# Shaping a nanobody against a bacterial YtxH domain protein

The surface this nanobody covers on its target, a bacterial YtxH domain-containing protein, is mostly helical. Charged side chains are plentiful there, interspersed with aromatic and small nonpolar ones.

Target sequence: MSTLDAYKDKLKAKYDQFTAQVREAGADARIESNSKYSDFQDKKNDFETAWNDFLNSSEDKGEEMKARAEAKYKEMEAKWHEMKSEM

Starting nanobody: QVQLVESGGGSVQPGGSLRLSCVVSGYTFSFLAMGWFRQVPGKGLEWVSGIGSGGRNTYYADSVKGRFTISQDNAKNTVYLQMNSLKPEDTAMYYCAAGFFLSRYPSQYQYWGKGTQVTVSS

Predicted starting complex, target first:
């Protein structure tokens, strides 16, 4: 396992706590009726794109891709809190 | 309880086509990102294709790009892998996987099917 791969694995673990909370909400089909659901899904897909770009990045582009992924994570997290407050 | 059940595997000659299906139960389907992985005995899992939550983004491994198409039917809680122009090197056990974020890495997927065998030989 390369040093970059080990670092990427550690970052995956960092985000697991948030995903556990989101996962629990997805067990309730009523989440699809929330007025913010589509907006949250858009931000989730934006993060998924940036995250996969980071995971596939070379070492020399890793910090740029990480920063982009972190920015998208914060946007997704903000939208999640908006949606959760209406639940 | 989340369950993934693959189907559609079989034997075909080179140049043939197969469509794999994976039916998901026990969760809000549109909330899941789905992936297809494959494995030849004695080797590790190889990522094949993925589709983002709600069917919004699709991705393919270079080895299958242009030949395989991932899609889904949200009403049927089903993800598909259409496999065209099949080659002997596509022979493998194919697994569908579900997680909360689209990824090329198996460790990002929490739920896995038991697999369906695809064999391409003359």
């Amino acid at each position: 396992m390369s040093t970059l791969d080990a670092y990427k694995d550690k970052l995956k673990a960092k985000y697991d706590q948030f995903t556990a909370q989101v996962r629990e909400a997805g067990a309730d089909a009523r989440i699809e009726s929330n007025s913010k659901y589509s907006d949250f899904q858009d931000k989730k897909n934006d993060f998924e794109t940036a995250w996969n770009d980071f995971l596939n990045s070379s070492e020399d582009k890793g910090e740029e891709m990480k920063a982009r992924a972190e920015a998208k994570y914060k946007e997704m997290e903000a939208k999640w809190h908006e949606m959760k407050s209406e639940m | 309880q989340v369950q993934l059940v693959e189907s559609g595997g079989g034997s075909v000659q080179p140049g043939g086509s197969l469509r794999l299906s994976c039916v998901v139960s026990g969760y809000t389907f549109s909330f899941l990102a789905m992936g297809w992985f494959r494995q030849v005995p004695g080797k590790g899992l190889e990522w094949v294709s993925g589709i983002g939550s709600g069917g919004r983004n699709t991705y393919y491994a270079d080895s299958v790009k242009g030949r395989f198409t991932i899609s889904q039917d949200n009403a049927k809680n089903t993800v598909y892998l259409q496999m065209n122009s099949l080659k002997p090197e596509d022979t493998a056990m194919y697994y569908c996987a579900a997680g909360f974020f689209l990824s090329r890495y198996p460790s990002q997927y929490q739920y896995w099917g038991k697999g369906t065998q695809v064999t391409v030989s003359s």

Numbering runs sequentially along each chain rather than following an antibody scheme. All structures and outcomes here are computed, not measured. Each trial is built on the running best and compared with it, and substitutions carry forward only where stated.

## The CDR1 edge and the target's Arg23

Trial 1, p.Tyr27Glu, is predicted to diminish binding sharply. The binder's Tyr27 lies against target Arg23, Gly26 and Ala27 and hydrogen bonds to the Arg23 backbone. With glutamate, no reliable binding mode emerges, perhaps because a charge cannot replace that broad ring.

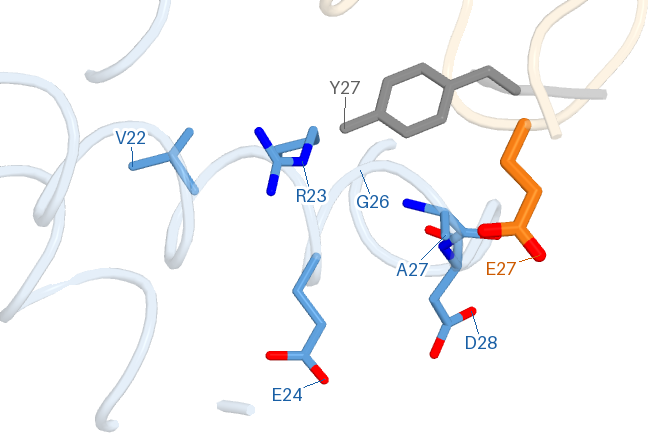
The p.Tyr27Glu variant overlaid on the earlier pose near target Arg23, Gly26 and Ala27, with the old side chain gray, the new one orange and target residues blue. In every panel, a dashed line is a polar contact in that particular model; the text follows the consensus of the predictions, so the two can differ.

In trial 2, p.Tyr111Phe is predicted to be harmless, with no real gain. Either ring only grazes target Arg23, so the hydroxyl seems dispensable.

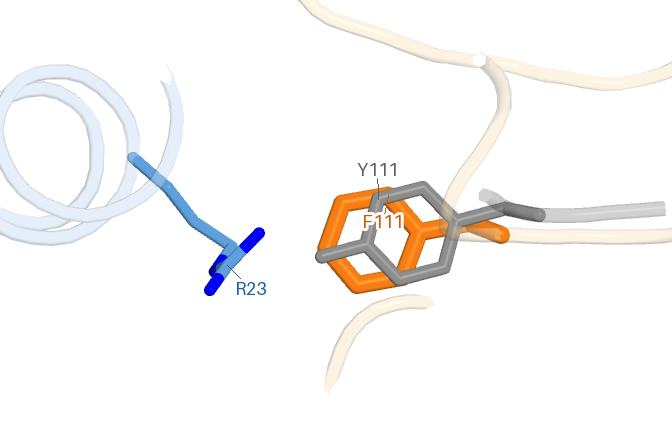
The p.Tyr111Phe substitution beside target Arg23.

## CDR2 and the neighboring loops

Trial 3, p.Arg56Met, is computed to be neutral. Methionine gives up the salt bridge to target Asp42 but still rests on Asn45, suggesting that this charge pair adds little.

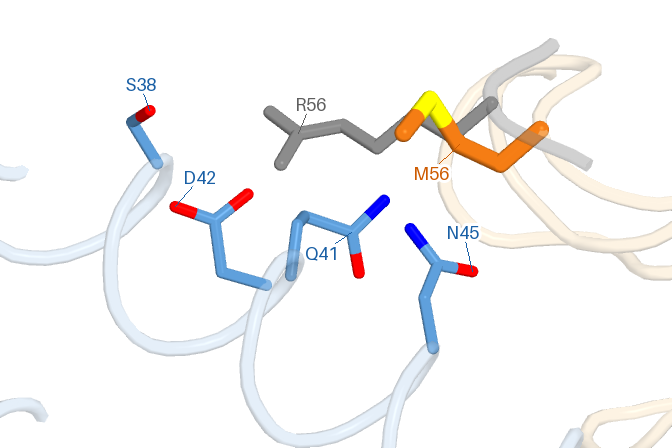
The p.Arg56Met substitution near target Asp42 and Asn45.

Trial 4 combines p.Ser53Lys with p.Gln110Arg, and the predicted effect is strongly negative. The binder's Ser53 hydrogen bonds to target Lys44 and Asn45, while Gln110 brushes Arg23. The variant has no dependable pose. Each substitution puts a positive charge near another, so either could be responsible.

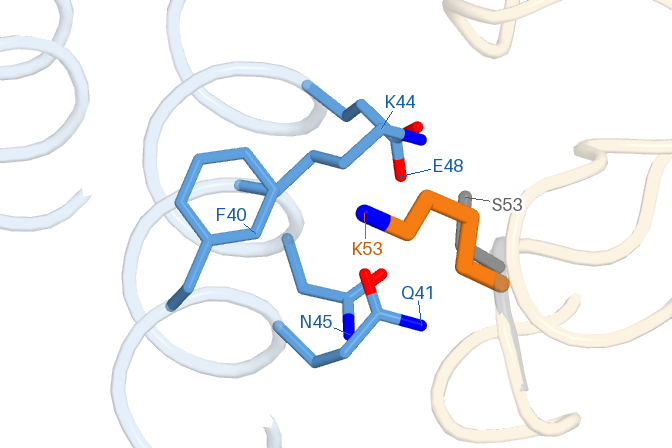
The p.Ser53Lys substitution overlaid on the earlier pose near target Lys44, Asn45 and Glu48.

Trial 5, p.Ser103Arg, is predicted to be very harmful. Serine makes only glancing contact with target Asn52 and Leu55, yet arginine leaves the complex poorly defined. Those contacts do not explain the loss, though crowding is possible.

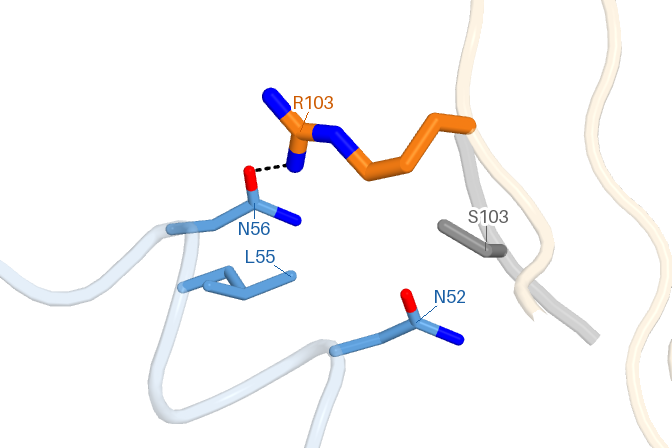
The p.Ser103Arg substitution near target Asn52, Leu55 and Asn56.

For p.Thr28His in trial 6, the predicted effect is heavily negative. The binder's Thr28 hydrogen bonds to the backbone of target Gly26, partly through its own backbone, and touches Glu32. Histidine yields no convincing pose, plausibly because so close an approach needs a compact side chain.

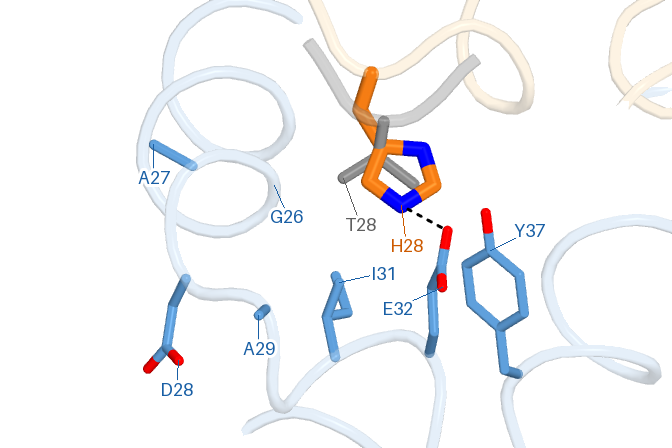
The p.Thr28His substitution near target Gly26, Ile31 and Glu32.

Trial 7, p.Tyr105Trp, is predicted to leave binding about unchanged. Both residues lean on target Lys12 and Leu55, and the larger ring finds no new partner.

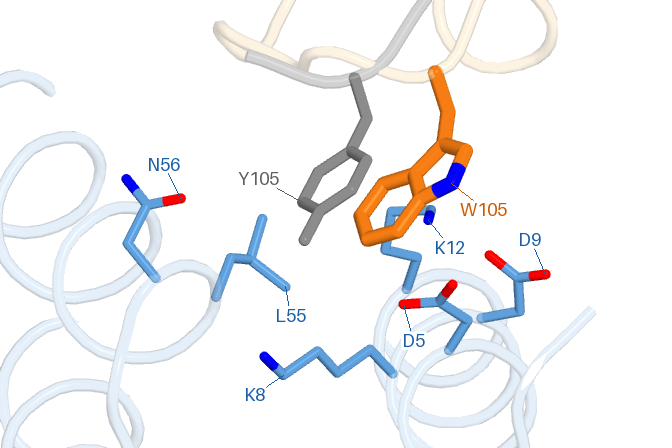
The p.Tyr105Trp substitution near target Lys12 and Leu55.

## The patch around the target's Val22 and Tyr37

Trial 8 pairs p.Phe31His with p.Gln108Asp and is computed to be unfavorable. The binder's Phe31 nestles among target Val22, Gly26, Ile31, Tyr37 and Phe40. Histidine touches only Glu32 and Tyr37, and binder Thr28 loses its bonds to Gly26. Asp108 turns simple contact with target Lys12 into a salt bridge, although it sits near the like-charged Asp16.

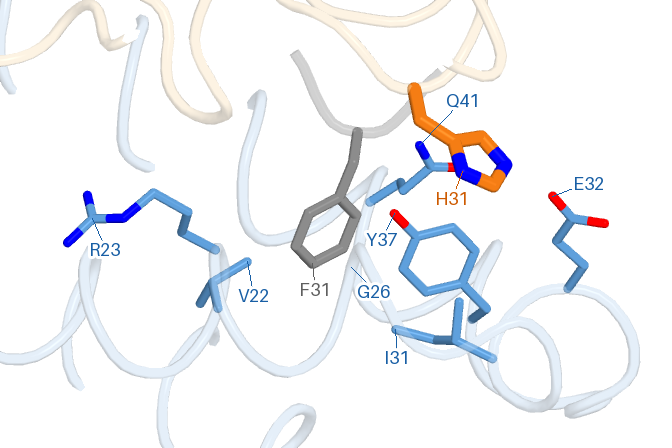
The p.Phe31His substitution near target Val22, Glu32 and Tyr37.

Trial 9 tests p.Phe31His alone, which is predicted to diminish binding greatly. No trustworthy pose remains, suggesting that a polar ring suits this greasy patch poorly. It also hints that Asp108 softens the damage in the previous trial.

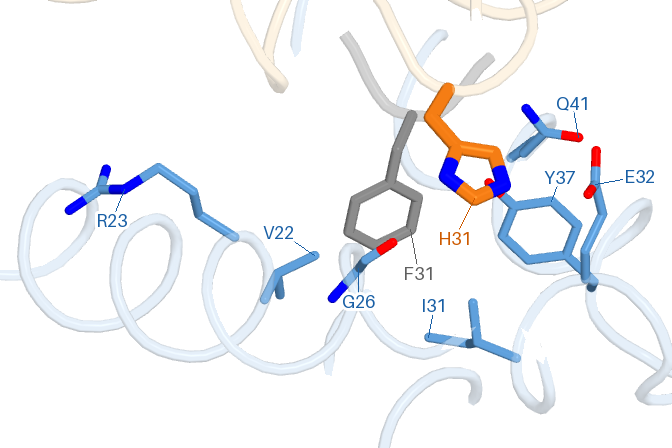
The p.Phe31His substitution among target Val22, Ile31 and Tyr37.

In trial 10, p.Thr28Glu with p.Tyr105Glu is computed to be highly unfavorable. The model cannot place this binder with confidence. Glu28 would trade threonine's backbone bonding for a charge near target Glu32, and Glu105 removes a ring from Lys12 and Leu55. Their separate effects are unknown.

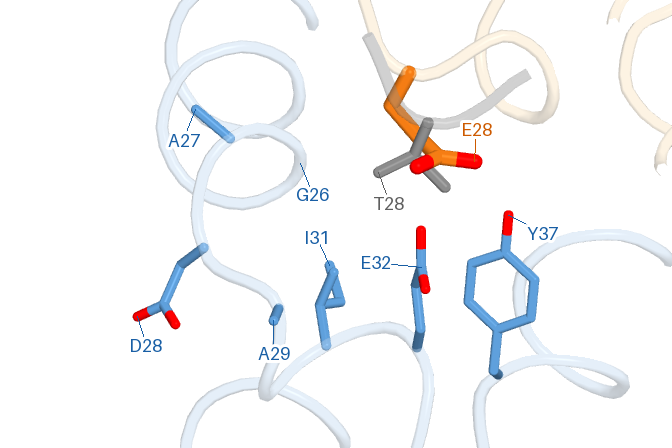
The p.Thr28Glu substitution near target Gly26, Asp28 and Glu32.

Trial 11, p.Arg56Tyr, is predicted to be neither helpful nor harmful. Like methionine, tyrosine keeps the contact with target Asn45 and drops the Asp42 salt bridge. This position appears tolerant.

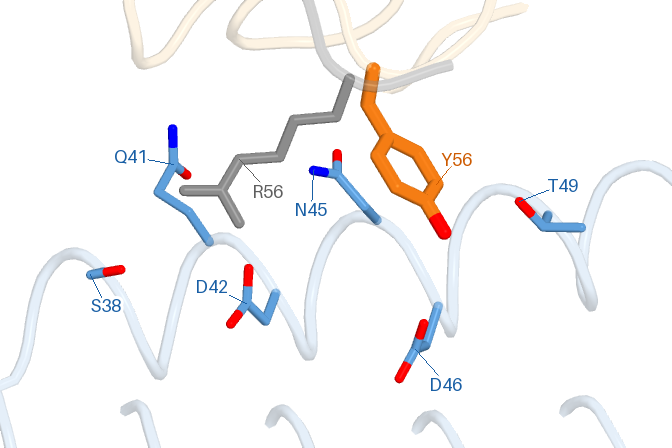
The p.Arg56Tyr substitution near target Asp42 and Asn45.

Trial 12 joins p.Phe31Leu to p.Tyr105Met, and the pair is predicted to boost binding. Leucine covers less of the patch than phenylalanine but keeps target Val22 and Tyr37, adding a hydrogen bond from its backbone to Tyr37. Met105 leaves Lys12 and just skims Leu55. A smaller nonpolar residue may seat CDR1 better, but neither substitution is isolated. Both enter the running best.

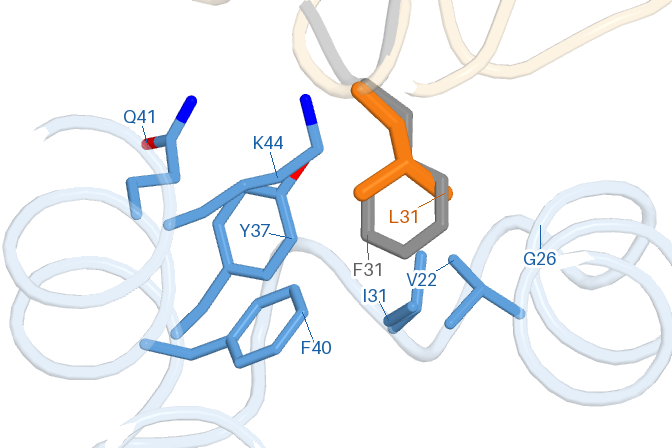
The p.Phe31Leu substitution near target Val22, Tyr37 and Phe40.

## CDR3 along the helix from Lys12 to Arg23

Trial 13, p.Phe100Met with p.Gln108Glu, is computed to be favorable. In the running best, Phe100 rests on target Thr19. Flexible methionine reaches Val22 and Arg23 too, while retaining the backbone hydrogen bond to Lys44. Gln108 has no lasting partner here, whereas glutamate forms a salt bridge with target Lys12 and a hydrogen bond with Tyr15, despite nearby Asp16. Either could contribute, and both carry forward.

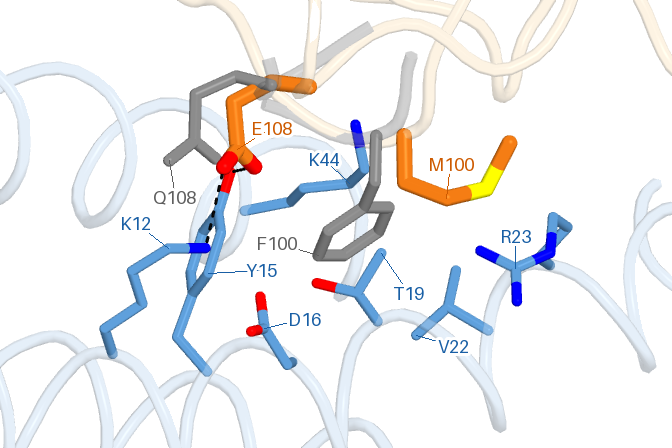
The p.Phe100Met and p.Gln108Glu substitutions along target Lys12, Tyr15, Thr19, Val22 and Arg23.

With p.Phe101Tyr in trial 14, the predicted effect is positive. Phenylalanine contacts a broad set of target residues, including Tyr15, Phe18, Phe47 and Met76. Tyrosine instead sits against Tyr15 and Trp51 and hydrogen bonds to Asp16, while binder Leu31 and Ser53 lose their bonds to Lys44. A well-placed hydroxyl may be worth more than the wider contact. This becomes the running best.

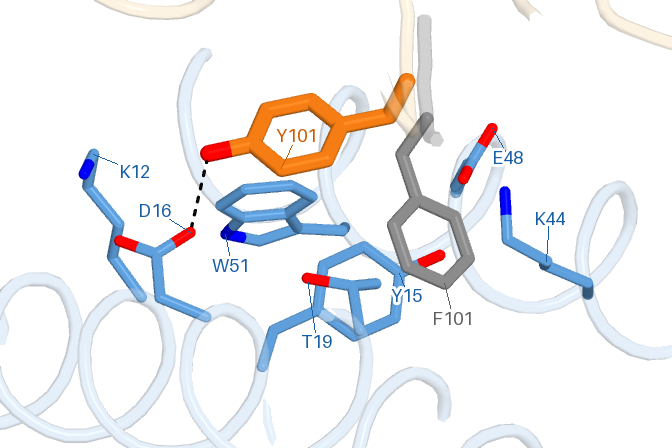
The p.Phe101Tyr substitution near target Tyr15, Asp16 and Trp51.

## Where CDR1 and CDR3 meet

Trial 15 makes p.Leu31His and p.Met100Phe, together predicted to be severely harmful. Leu31 and Met100 both touch target Val22, and replacing them leaves no credible pose. Histidine is the natural suspect given trial 9, but the return to Phe100 may contribute.

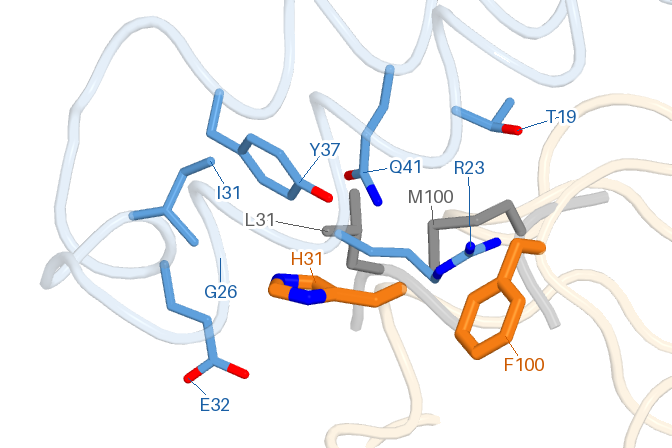
The p.Leu31His and p.Met100Phe substitutions near target Thr19, Arg23 and Tyr37.

In trial 16, p.Tyr27Ala is computed to be strongly unfavorable. Alanine keeps none of tyrosine's contacts with target Arg23, Gly26 and Ala27. Since a small neutral residue fares badly too, the glutamate result probably reflects losing tyrosine more than gaining charge.

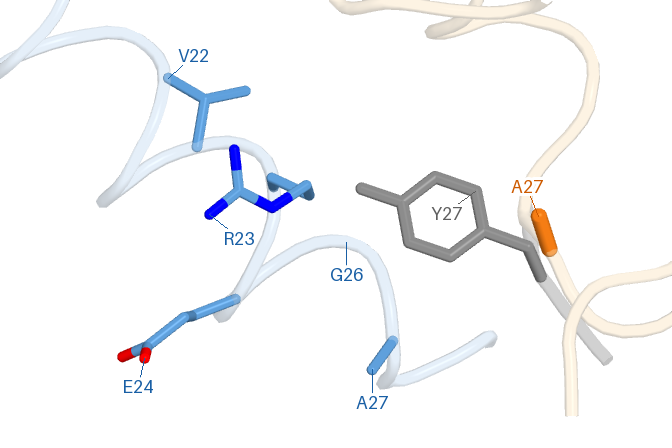
The p.Tyr27Ala substitution near target Arg23, Gly26 and Ala27.

Trial 17, p.Leu31Phe with p.Met100Ile, is predicted to diminish binding substantially. Phe31 refills its original patch, but branched Ile100 loses target Thr19 and Val22, keeping Arg23 and the backbone bond to Lys44. Binder Tyr101 also loses Asp16 and Trp51. New hydrogen bonds from binder Ser53 apparently cannot compensate, which suggests that positions 31, 100 and 101 must fit together.

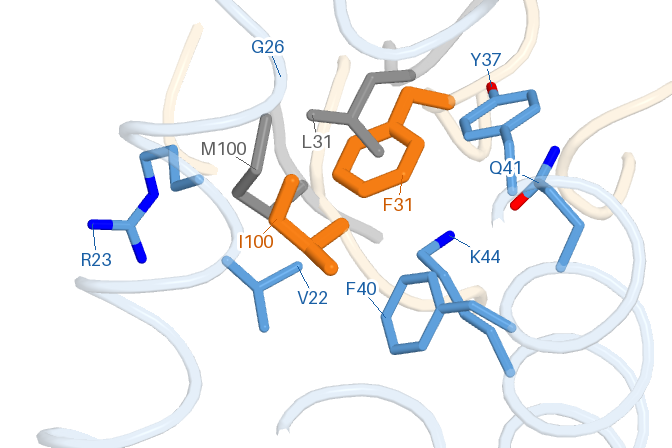
The p.Leu31Phe and p.Met100Ile substitutions near target Val22, Arg23, Tyr37 and Phe40.

Trial 18, p.Tyr111Trp, has a neutral predicted effect. Tyrosine lies against target Arg23 in this design, and tryptophan simply does the same.

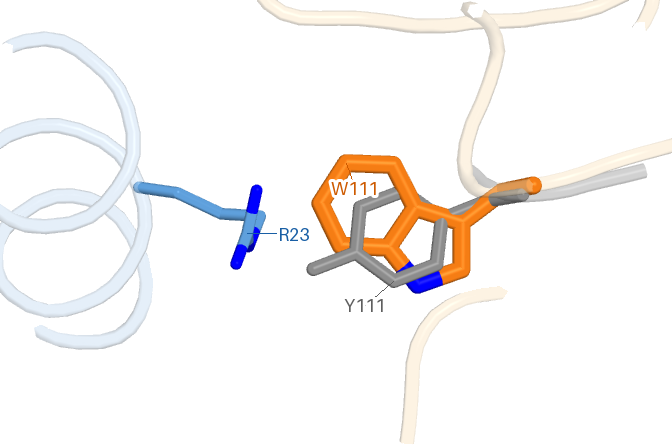
The p.Tyr111Trp substitution beside target Arg23.

Trial 19 combines p.Tyr27Phe and p.Ser30Gly and is predicted to be harmful. Phe27 stays on target Arg23 and Gly26 but loses Ala27 and the bond to the Arg23 backbone. Gly30 gives up serine's hydrogen bonds to Glu32 and Tyr37, bonding through its backbone to Gln41 instead. Either missing hydroxyl could account for the decline.

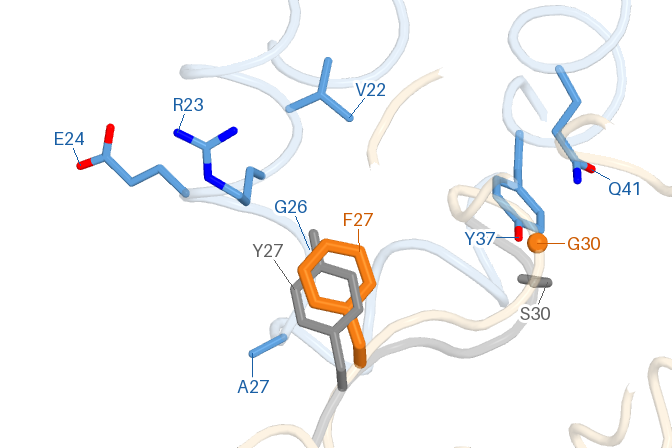
The p.Tyr27Phe and p.Ser30Gly substitutions near target Arg23, Gly26, Tyr37 and Gln41.

## The whole interface

The overall best is the design from trial 14, carrying p.Phe31Leu, p.Phe100Met, p.Phe101Tyr, p.Tyr105Met and p.Gln108Glu. It is predicted to bind far better than the starting nanobody, with a confidently modelled interface.

Final sequence: QVQLVESGGGSVQPGGSLRLSCVVSGYTFSLLAMGWFRQVPGKGLEWVSGIGSGGRNTYYADSVKGRFTISQDNAKNTVYLQMNSLKPEDTAMYYCAAGMYLSRMPSEYQYWGKGTQVTVSS

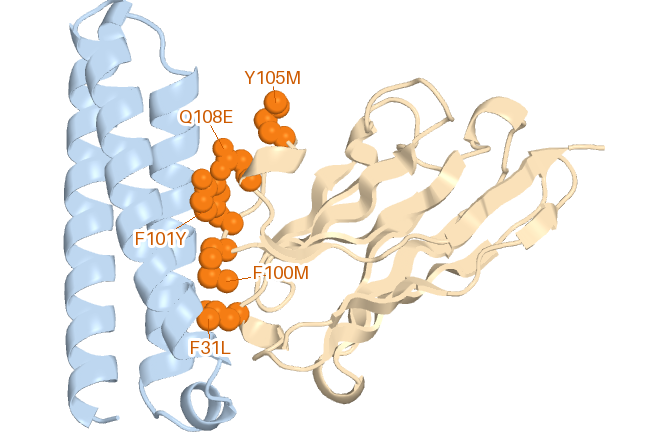
The final complex, with the target pale blue, the binder pale orange and side chains that differ from the start shown as orange spheres.

In CDR1, the predictions favor Tyr27 against target Arg23 and Gly26, and compact Thr28 bonding to the Gly26 backbone. Position 31 appears to need a nonpolar side chain for Val22 and Tyr37. Ser30, bonding to Glu32 and Tyr37, looks worth keeping, though it is never changed alone.

In CDR3, they favor Tyr101, which combines aromatic contact with target Tyr15 and Trp51 with a hydrogen bond to Asp16. Flexible Met100 across Thr19, Val22 and Arg23, and acidic Glu108 facing Lys12, are supported as a pair, as are Leu31 and Met105. Binder positions 56, 105 and 111 each tolerate some variation.

The predictions argue against removing the ring at binder position 27, or placing histidine at 28 or 31 or arginine at 103. They also disfavor the basic pair Lys53 and Arg110, the acidic pair Glu28 and Glu105, and Phe31 combined with Ile100.